The starting design is an antibody Fv modelled against a single-stranded DNA-binding protein from Alphaproteobacteria.

Target sequence: MKDSAQAQIYGTMAKDLEIHNDLNGKVYGVATITVNKAVGYDPDTGEEIFEPRWFKIHITDESLLDFYKPLLHKDKKAIFIGELDIIQSCMDDSLAQVIIKVNNPLGIALMPKAPNN

Starting design: VH: DVQLQESGPSLVKPSQTLSLTCSVTGDSIINNSWSWIRKFPGNRLEYMGYVDTFSGPSYNPSLKSRISITRDTSKNQYYLDLNSVTTEDTATYYCANFDLDYWGQGTLVTVSA VL: DIVLTQSPATLSVTPGNSVSLSCRASQSIKQVLHWYQQKSHESPRLLIKYALERESGIPSRFRGRGRGTRFRLSINSVETEDFGMYFCQQSDDSPYTFGGGTKLEIK

Predicted structure:
Amino acid sequence: MKDSAQAQIYGTMAKDLEIHNDLNGKVYGVATITVNKAVGYDPDTGEEIFEPRWFKIHITDESLLDFYKPLLHKDKKAIFIGELDIIQSCMDDSLAQVIIKVNNPLGIALMPKAPNN
Amino acid sequence: DVQLQESGPSLVKPSQTLSLTCSVTGDSIINNSWSWIRKFPGNRLEYMGYVDTFSGPSYNPSLKSRISITRDTSKNQYYLDLNSVTTEDTATYYCANFDLDYWGQGTLVTVSA
Amino acid sequence: DIVLTQSPATLSVTPGNSVSLSCRASQSIKQVLHWYQQKSHESPRLLIKYALERESGIPSRFRGRGRGTRFRLSINSVETEDFGMYFCQQSDDSPYTFGGGTKLEIK
């Protein structure tokens, strides 16, 4: 068995899917997902307090990118399942970022919004 | 929320480097990719390129060896340098986020002897 | 590069009437087309993204349609605040490109 790390993220697109180029000119997609985590209650109002967590998804499969480019927009609910990885900033050696790499069609889906009222 | 403000000289001489600053408030520049766009006289818009802290810059091929987009996280600013300008580079320059839904006010830069 | 051709270049309309602006792409861009408004002395403002999706705060009189290579922006019952420039922009392929614009002016 090879070493592996996997993660599943369910949340809300913080912005539209972005298409970036790596240093070799190869395109890949970047999704930013907000997961609002309950962290306590306001002592004055009694209301639940949420703190956002932001996760980065990288998609390198060209067919998957073409399919999701017109679909993965800000405020869409989505689930991502893929390889957990750590990348370094190519602009600053002191910066690192945790990402989830998704290259399997089964590792990504849009979810309907829950009904209001 | 997110606000962008361009700053820099309004007049640049031919063959010099055009240098502009975009100051970002309401978000950290690490959290987005940041773009430069220009609007020529006659209302033609050109996407110049972007910079991202992790993936680095990407430029419009029409500008390749002349353009540089850099950033300074401590100042929450990003920058445009356009080398070897000519009068054809006279335009209003805008900074914006990657998705182009937040724009600065724009700054007119005239390239003239 | 993907060329976006907007027509007409200028569109004169009396407030209260409806108009439709055209954007054609030189190749299919699916629905990855966005519409911007730019009034005098202002920066561009995103109206419609992905051909159909109105941005938050944009009045319902603005409607987008199309896919592939042919796109339109409709403005029902034009108001005086709607006059200005309208641009389409594609982000399906690099470099991103803009149309030449349609000027909406009072008749």

Numbering runs sequentially along each chain. Antibody residues are marked heavy or light, and unmarked residues are the target's. The heavy chain covers the strand from Glu18 to Asn21 and the stretch from Ser89 to Gln97. The light chain meets Lys69 and Pro70 on a helix, and Asp16 and His73 in loops.

All structures and binding outcomes here are computed, and none is measured. Each candidate is built on, and compared with, the best design so far, called the template.

If heavy Asn32→Asp and heavy Ser58→Gln are applied together, predicted binding stays about level. In CDR-H1, the aspartate turns a hydrogen bond with Lys15 into a salt bridge but lies near the like-charged Glu18. In CDR-H2, the glutamine trades a hydrogen bond to Asn21 for one to the Asp22 backbone. Gains and costs may cancel, and neither mutation is kept.

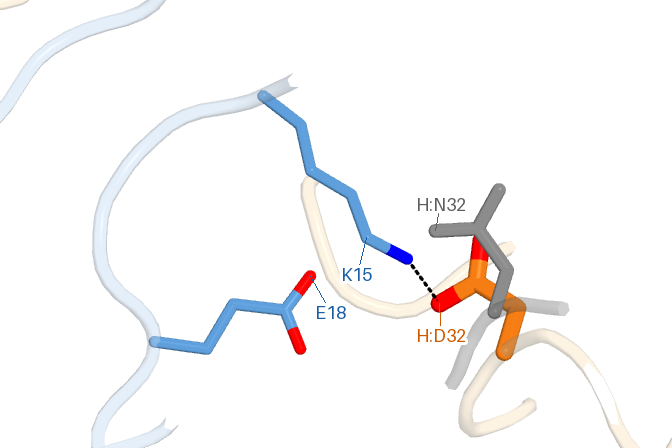
Heavy Asn32→Asp beside Lys15 and Glu18, with the old side chain gray, the new one orange and target residues blue. The close-ups each come from a single predicted structure, whose polar contacts are dashed; the text counts only contacts that most of the models share.

Bottom line on heavy Gly56→Tyr with light Val32→Ala: much poorer predicted binding. The CDR-H2 glycine grazes Cys90 and Met91, and the CDR-L1 valine rests on Pro70. The candidate cannot be placed reliably, so crowding by the tyrosine and lost contact at the alanine both remain possible causes.

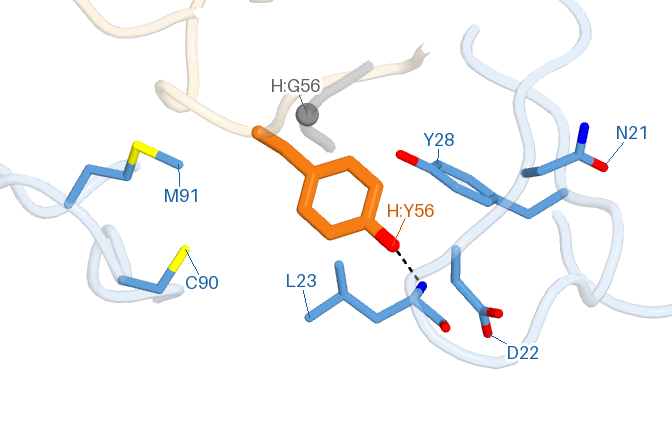
Heavy Gly56→Tyr with nearby Tyr28, Cys90 and Met91.

For binding to the target, heavy Tyr50→Leu with heavy Phe98→Tyr is predicted to be neutral. The CDR-H2 leucine gives up the tyrosine's contact with His20 and hydrogen bond to the Asn21 backbone. The new CDR-H3 tyrosine leaves His20, stays against Glu18 and bonds to the Ile19 backbone, perhaps compensating. The template stands.

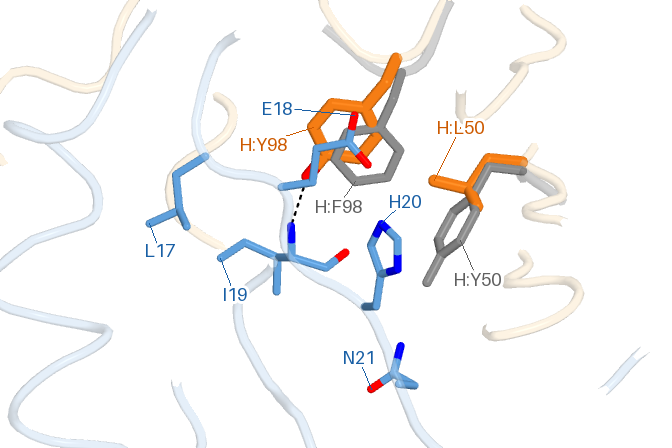
Heavy Phe98→Tyr and heavy Tyr50→Leu along the stretch from Leu17 to Asn21.

With light Tyr50→His, expected binding stays flat. The smaller CDR-L2 ring still touches Asp16 and His73 but no longer reaches Pro70, a contact that seems dispensable here. The histidine is not adopted.

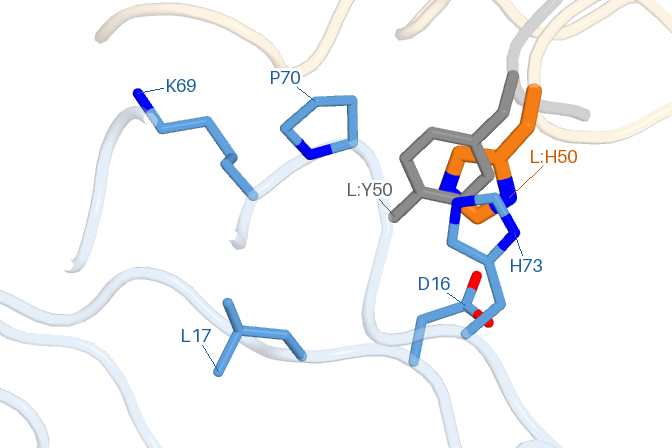
Light Tyr50→His near Asp16, Pro70 and His73.

The verdict on heavy Ser55→Thr is improved predicted binding. The CDR-H2 serine hydrogen-bonds to His20 and leans on Tyr28, whereas threonine hydrogen-bonds to Tyr28. Light Tyr96 gains a bond to the Ile19 backbone, while heavy Asn31, Ser33 and Asp52 lose contacts. The added methyl group may favor a slightly different seating. This candidate becomes the template.

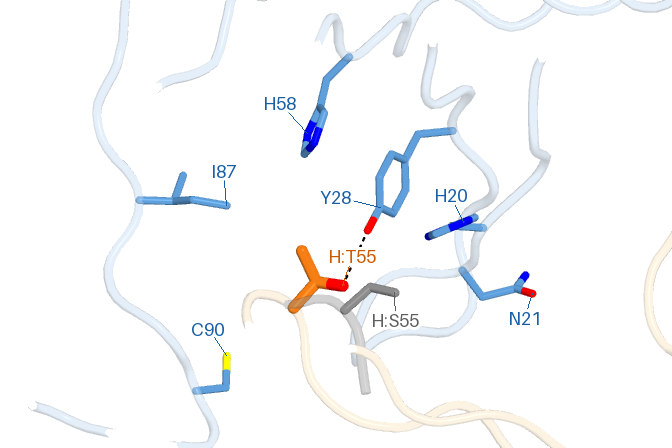
Heavy Ser55→Thr near His20 and Tyr28.

Heavy Phe98→Gly is strongly detrimental to modelled binding. In the template, this CDR-H3 ring lies across Glu18, Ile19 and His20, and without it no dependable arrangement emerges. Glycine probably leaves a cavity and loosens the loop.

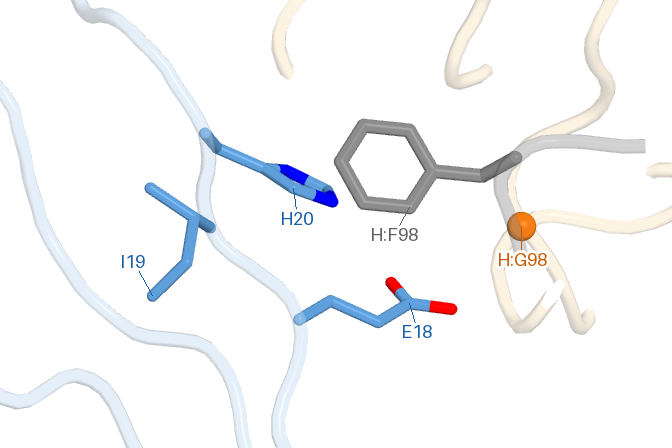
Heavy Phe98→Gly beside Glu18, Ile19 and His20.

If heavy Phe54→Ser is applied, predicted binding falls sharply. The CDR-H2 phenylalanine nestles against Ser89, Leu95, Ala96 and Gln97, while its backbone hydrogen-bonds to that of Cys90. The serine candidate has no trustworthy docking, plausibly because a small polar group cannot fill this site.

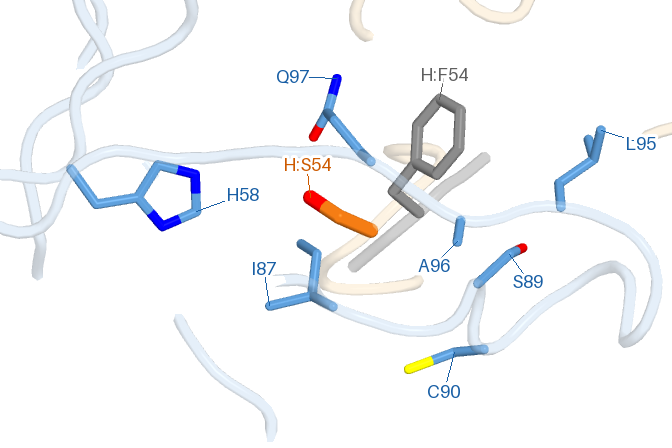
Heavy Phe54→Ser, laid onto the earlier design's pose, near Ser89, Leu95, Ala96 and Gln97.

Bottom line on heavy Phe54→Trp: far weaker predicted binding. Tryptophan keeps the same neighbors and the Cys90 bond, and a few contacts appear elsewhere, so the contacts do not explain the drop. The larger ring may fit the site less comfortably.

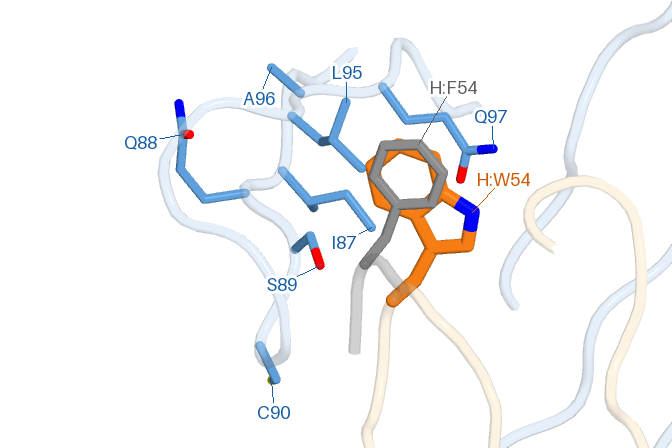
Heavy Phe54→Trp among Ser89, Cys90, Leu95, Ala96 and Gln97.

For binding to the target, heavy Thr53→Ile is predicted to be very detrimental. This CDR-H2 position keeps its backbone hydrogen bond to Ser89 and adds contact with Leu95, which leaves the loss unexplained. Threonine's hydroxyl or modest size may help shape the loop.

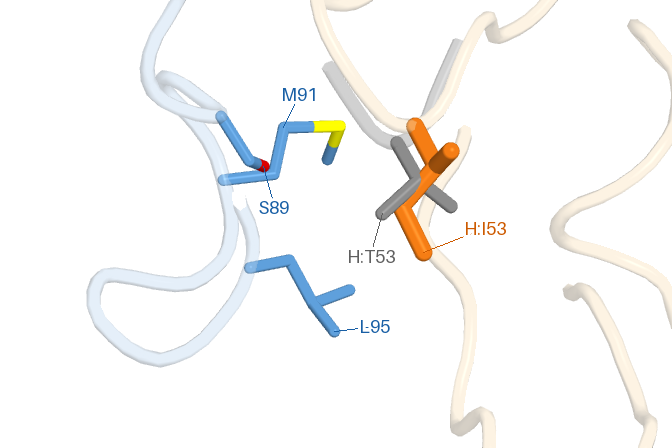
Heavy Thr53→Ile near Ser89, Met91 and Leu95.

When heavy Thr55→Gln and heavy Asp99→His are applied, computed binding drops steeply. The glutamine touches Tyr28 without the threonine's hydrogen bond. In CDR-H3, the histidine removes a negative charge near Glu18 and bonds to the Asp16 backbone. That exchange looks favorable, but the pair fares badly and neither mutation can be singled out.

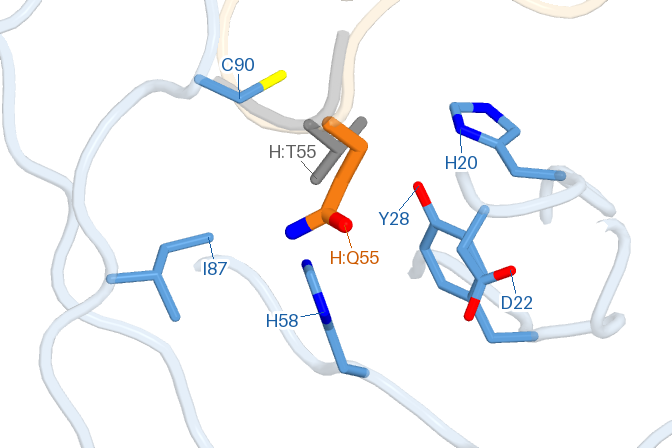
Heavy Thr55→Gln near His20 and Tyr28.

The result for heavy Thr53→Pro is poorer predicted binding. The backbone bond to Ser89 survives, so the contacts offer no clear cause. Like isoleucine, proline lacks a hydroxyl, and its ring also constrains the backbone.

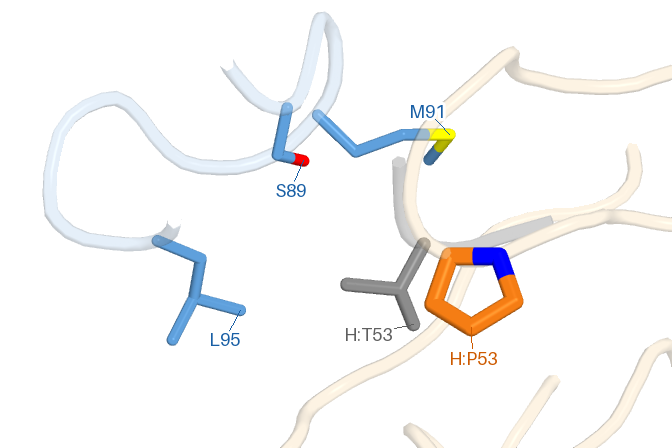
Heavy Thr53→Pro near Ser89, Met91 and Leu95.

Light Tyr50→Arg is predicted to be beneficial. Simple contact with Asp16 becomes a salt bridge, and contact with His73 remains. Light Lys30 also gains a salt bridge to Asp66, although light Glu53 loses its hydrogen bond to His73. Since the mostly uncharged histidine made little difference, positive charge is a likely reason. The arginine joins the template.

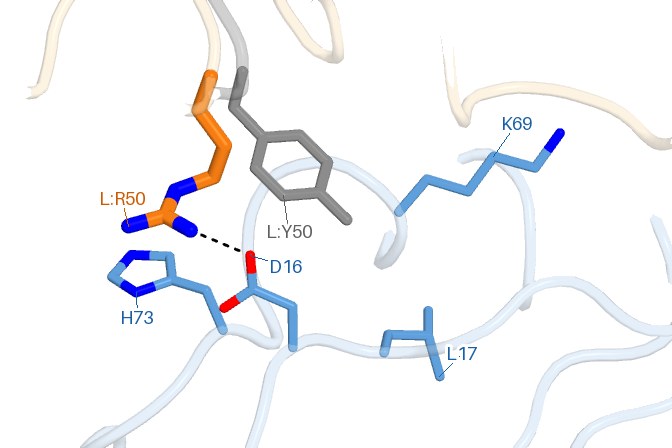
Light Tyr50→Arg near Asp16 and His73.

If heavy Thr53→Pro is applied to this updated template, expected binding goes down heavily. The Ser89 bond again persists, but framework heavy Arg71 loses its hydrogen bond to the Met91 backbone. Proline may disturb how this region meets the target loop.

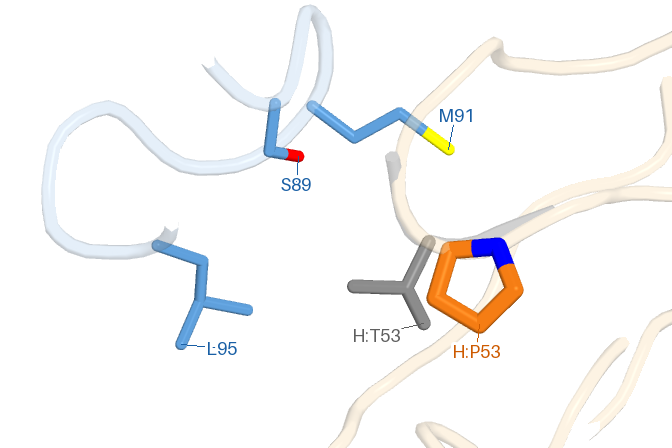
Heavy Thr53→Pro with Ser89, Met91 and Leu95 alongside.

Bottom line on heavy Asn32→Asp with light Val32→Leu: improved predicted binding. The aspartate again forms a salt bridge with Lys15, close to Glu18. The valine has no steady contact in this template, whereas the longer leucine reaches Lys69. Light Lys30 and Gln31 also gain contacts with the helix, including a hydrogen bond from the latter to the Pro70 backbone. Both mutations enter the template, and their separate contributions are uncertain.

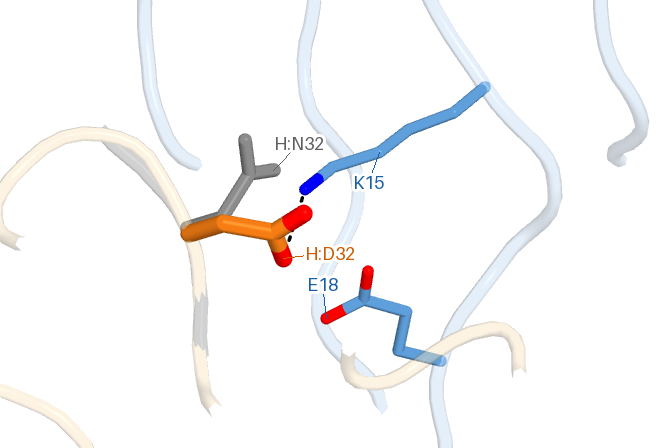
Heavy Asn32→Asp beside Lys15 and Glu18.

For modelled binding, heavy Phe54→Arg is severely detrimental. A flexible, charged chain replaces the ring against Leu95 and Ala96, and no reliable placement results. Together with serine and tryptophan, this suggests a site selective for both shape and nonpolar character.

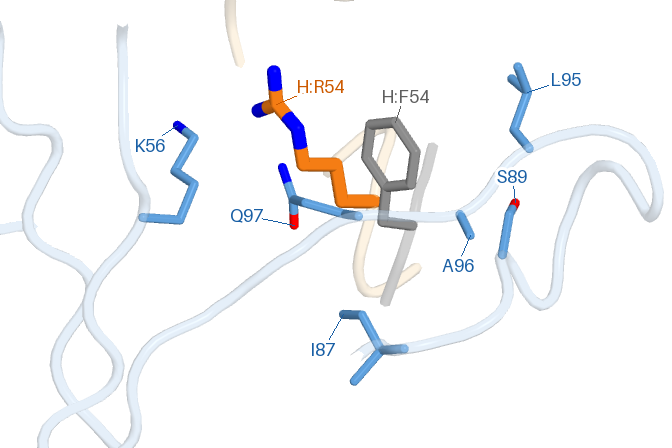
Heavy Phe54→Arg, laid onto the earlier design's pose, near Lys56, Leu95, Ala96 and Gln97.

If heavy Asp32→Gln is applied, predicted binding hardly moves. Glutamine only brushes Lys15, shedding both the salt bridge and the repulsion from Glu18, which may offset each other. This hints that light Leu32 supplied more of the earlier gain. The aspartate stays.

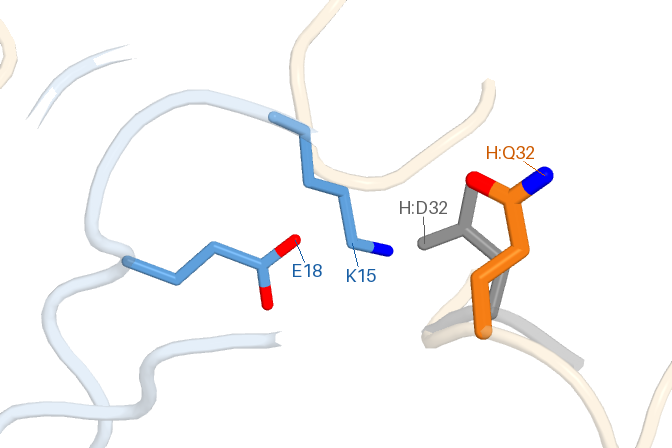
Heavy Asp32→Gln beside Lys15 and Glu18.

The outcome of light Ser91→Met is weaker predicted binding. Either side chain at this CDR-L3 position makes only glancing contact with Ile19. Heavy Thr55 regains a bond to Tyr28, but light Gln31 parts from Pro70 and heavy Ser58 loses its bond to Asn21. The added bulk may shift neighboring loops.

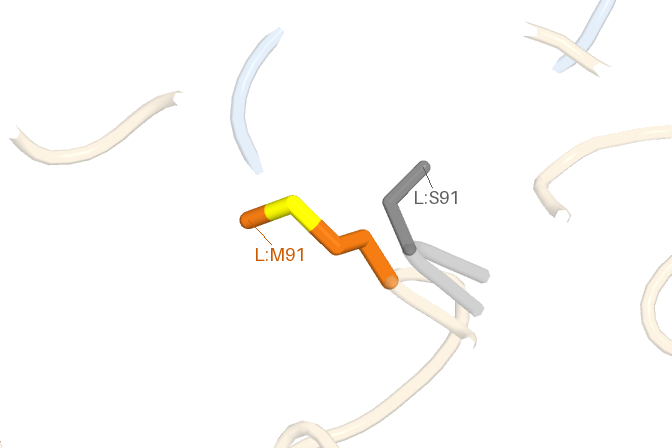
Close-up of light Ser91→Met.

For binding to the target, light Asp93→Tyr is expected to be neutral. The CDR-L3 aspartate only skims Ile19 and Val27. Tyrosine settles against Val27, but light Tyr96 no longer rests on Ile19, possibly an even exchange. The template is unchanged.

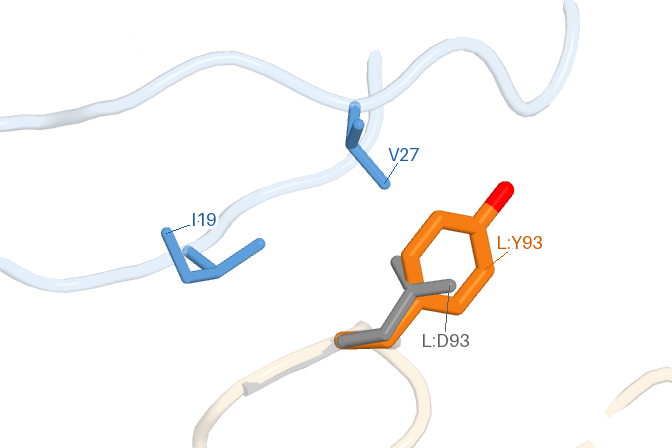
Light Asp93→Tyr near Ile19 and Val27.

The best design overall carries heavy Asn32→Asp, heavy Ser55→Thr, light Val32→Leu and light Tyr50→Arg. Its interface is modelled with confidence, and it is predicted to bind far better than the starting design.

Final design: VH: DVQLQESGPSLVKPSQTLSLTCSVTGDSIINDSWSWIRKFPGNRLEYMGYVDTFTGPSYNPSLKSRISITRDTSKNQYYLDLNSVTTEDTATYYCANFDLDYWGQGTLVTVSA VL: DIVLTQSPATLSVTPGNSVSLSCRASQSIKQLLHWYQQKSHESPRLLIKRALERESGIPSRFRGRGRGTRFRLSINSVETEDFGMYFCQQSDDSPYTFGGGTKLEIK

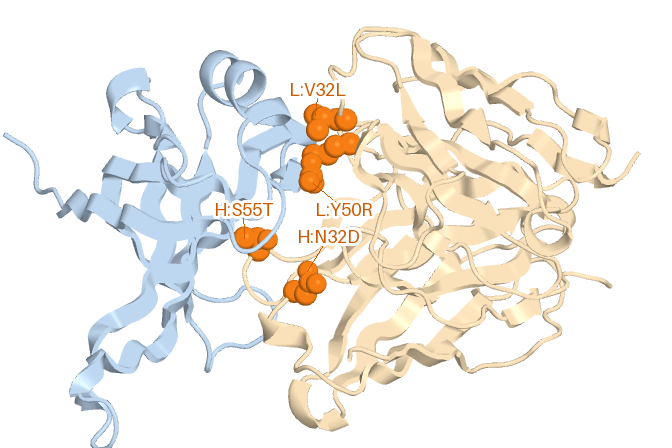
The final complex, with the target pale blue, the binder pale orange and side chains that differ from the start as orange spheres.

Against this target, the predictions favor phenylalanine at heavy 54, beside Leu95 and Ala96, with threonine at heavy 53 and an aromatic ring at heavy 98 over the Glu18 strand. They prefer threonine to serine at heavy 55, although its bond to Tyr28 is absent from the final model. On the light chain, they favor a positive side chain at position 50, joining light Lys49 at Asp16, and probably leucine at position 32 against Lys69. Salt bridges from light Lys30 to Asp66 and light Asp92 to Lys69 accompany these, but are untested. Heavy 32 and light 93 appear more tolerant.

The predictions argue against smaller, larger or charged replacements at heavy 54, isoleucine or proline at heavy 53, glycine at heavy 98 and methionine at light 91. They also disfavor heavy Tyr56 paired with light Ala32, and heavy Gln55 paired with heavy His99. Here they reward close fit and well-placed charge more than added bulk.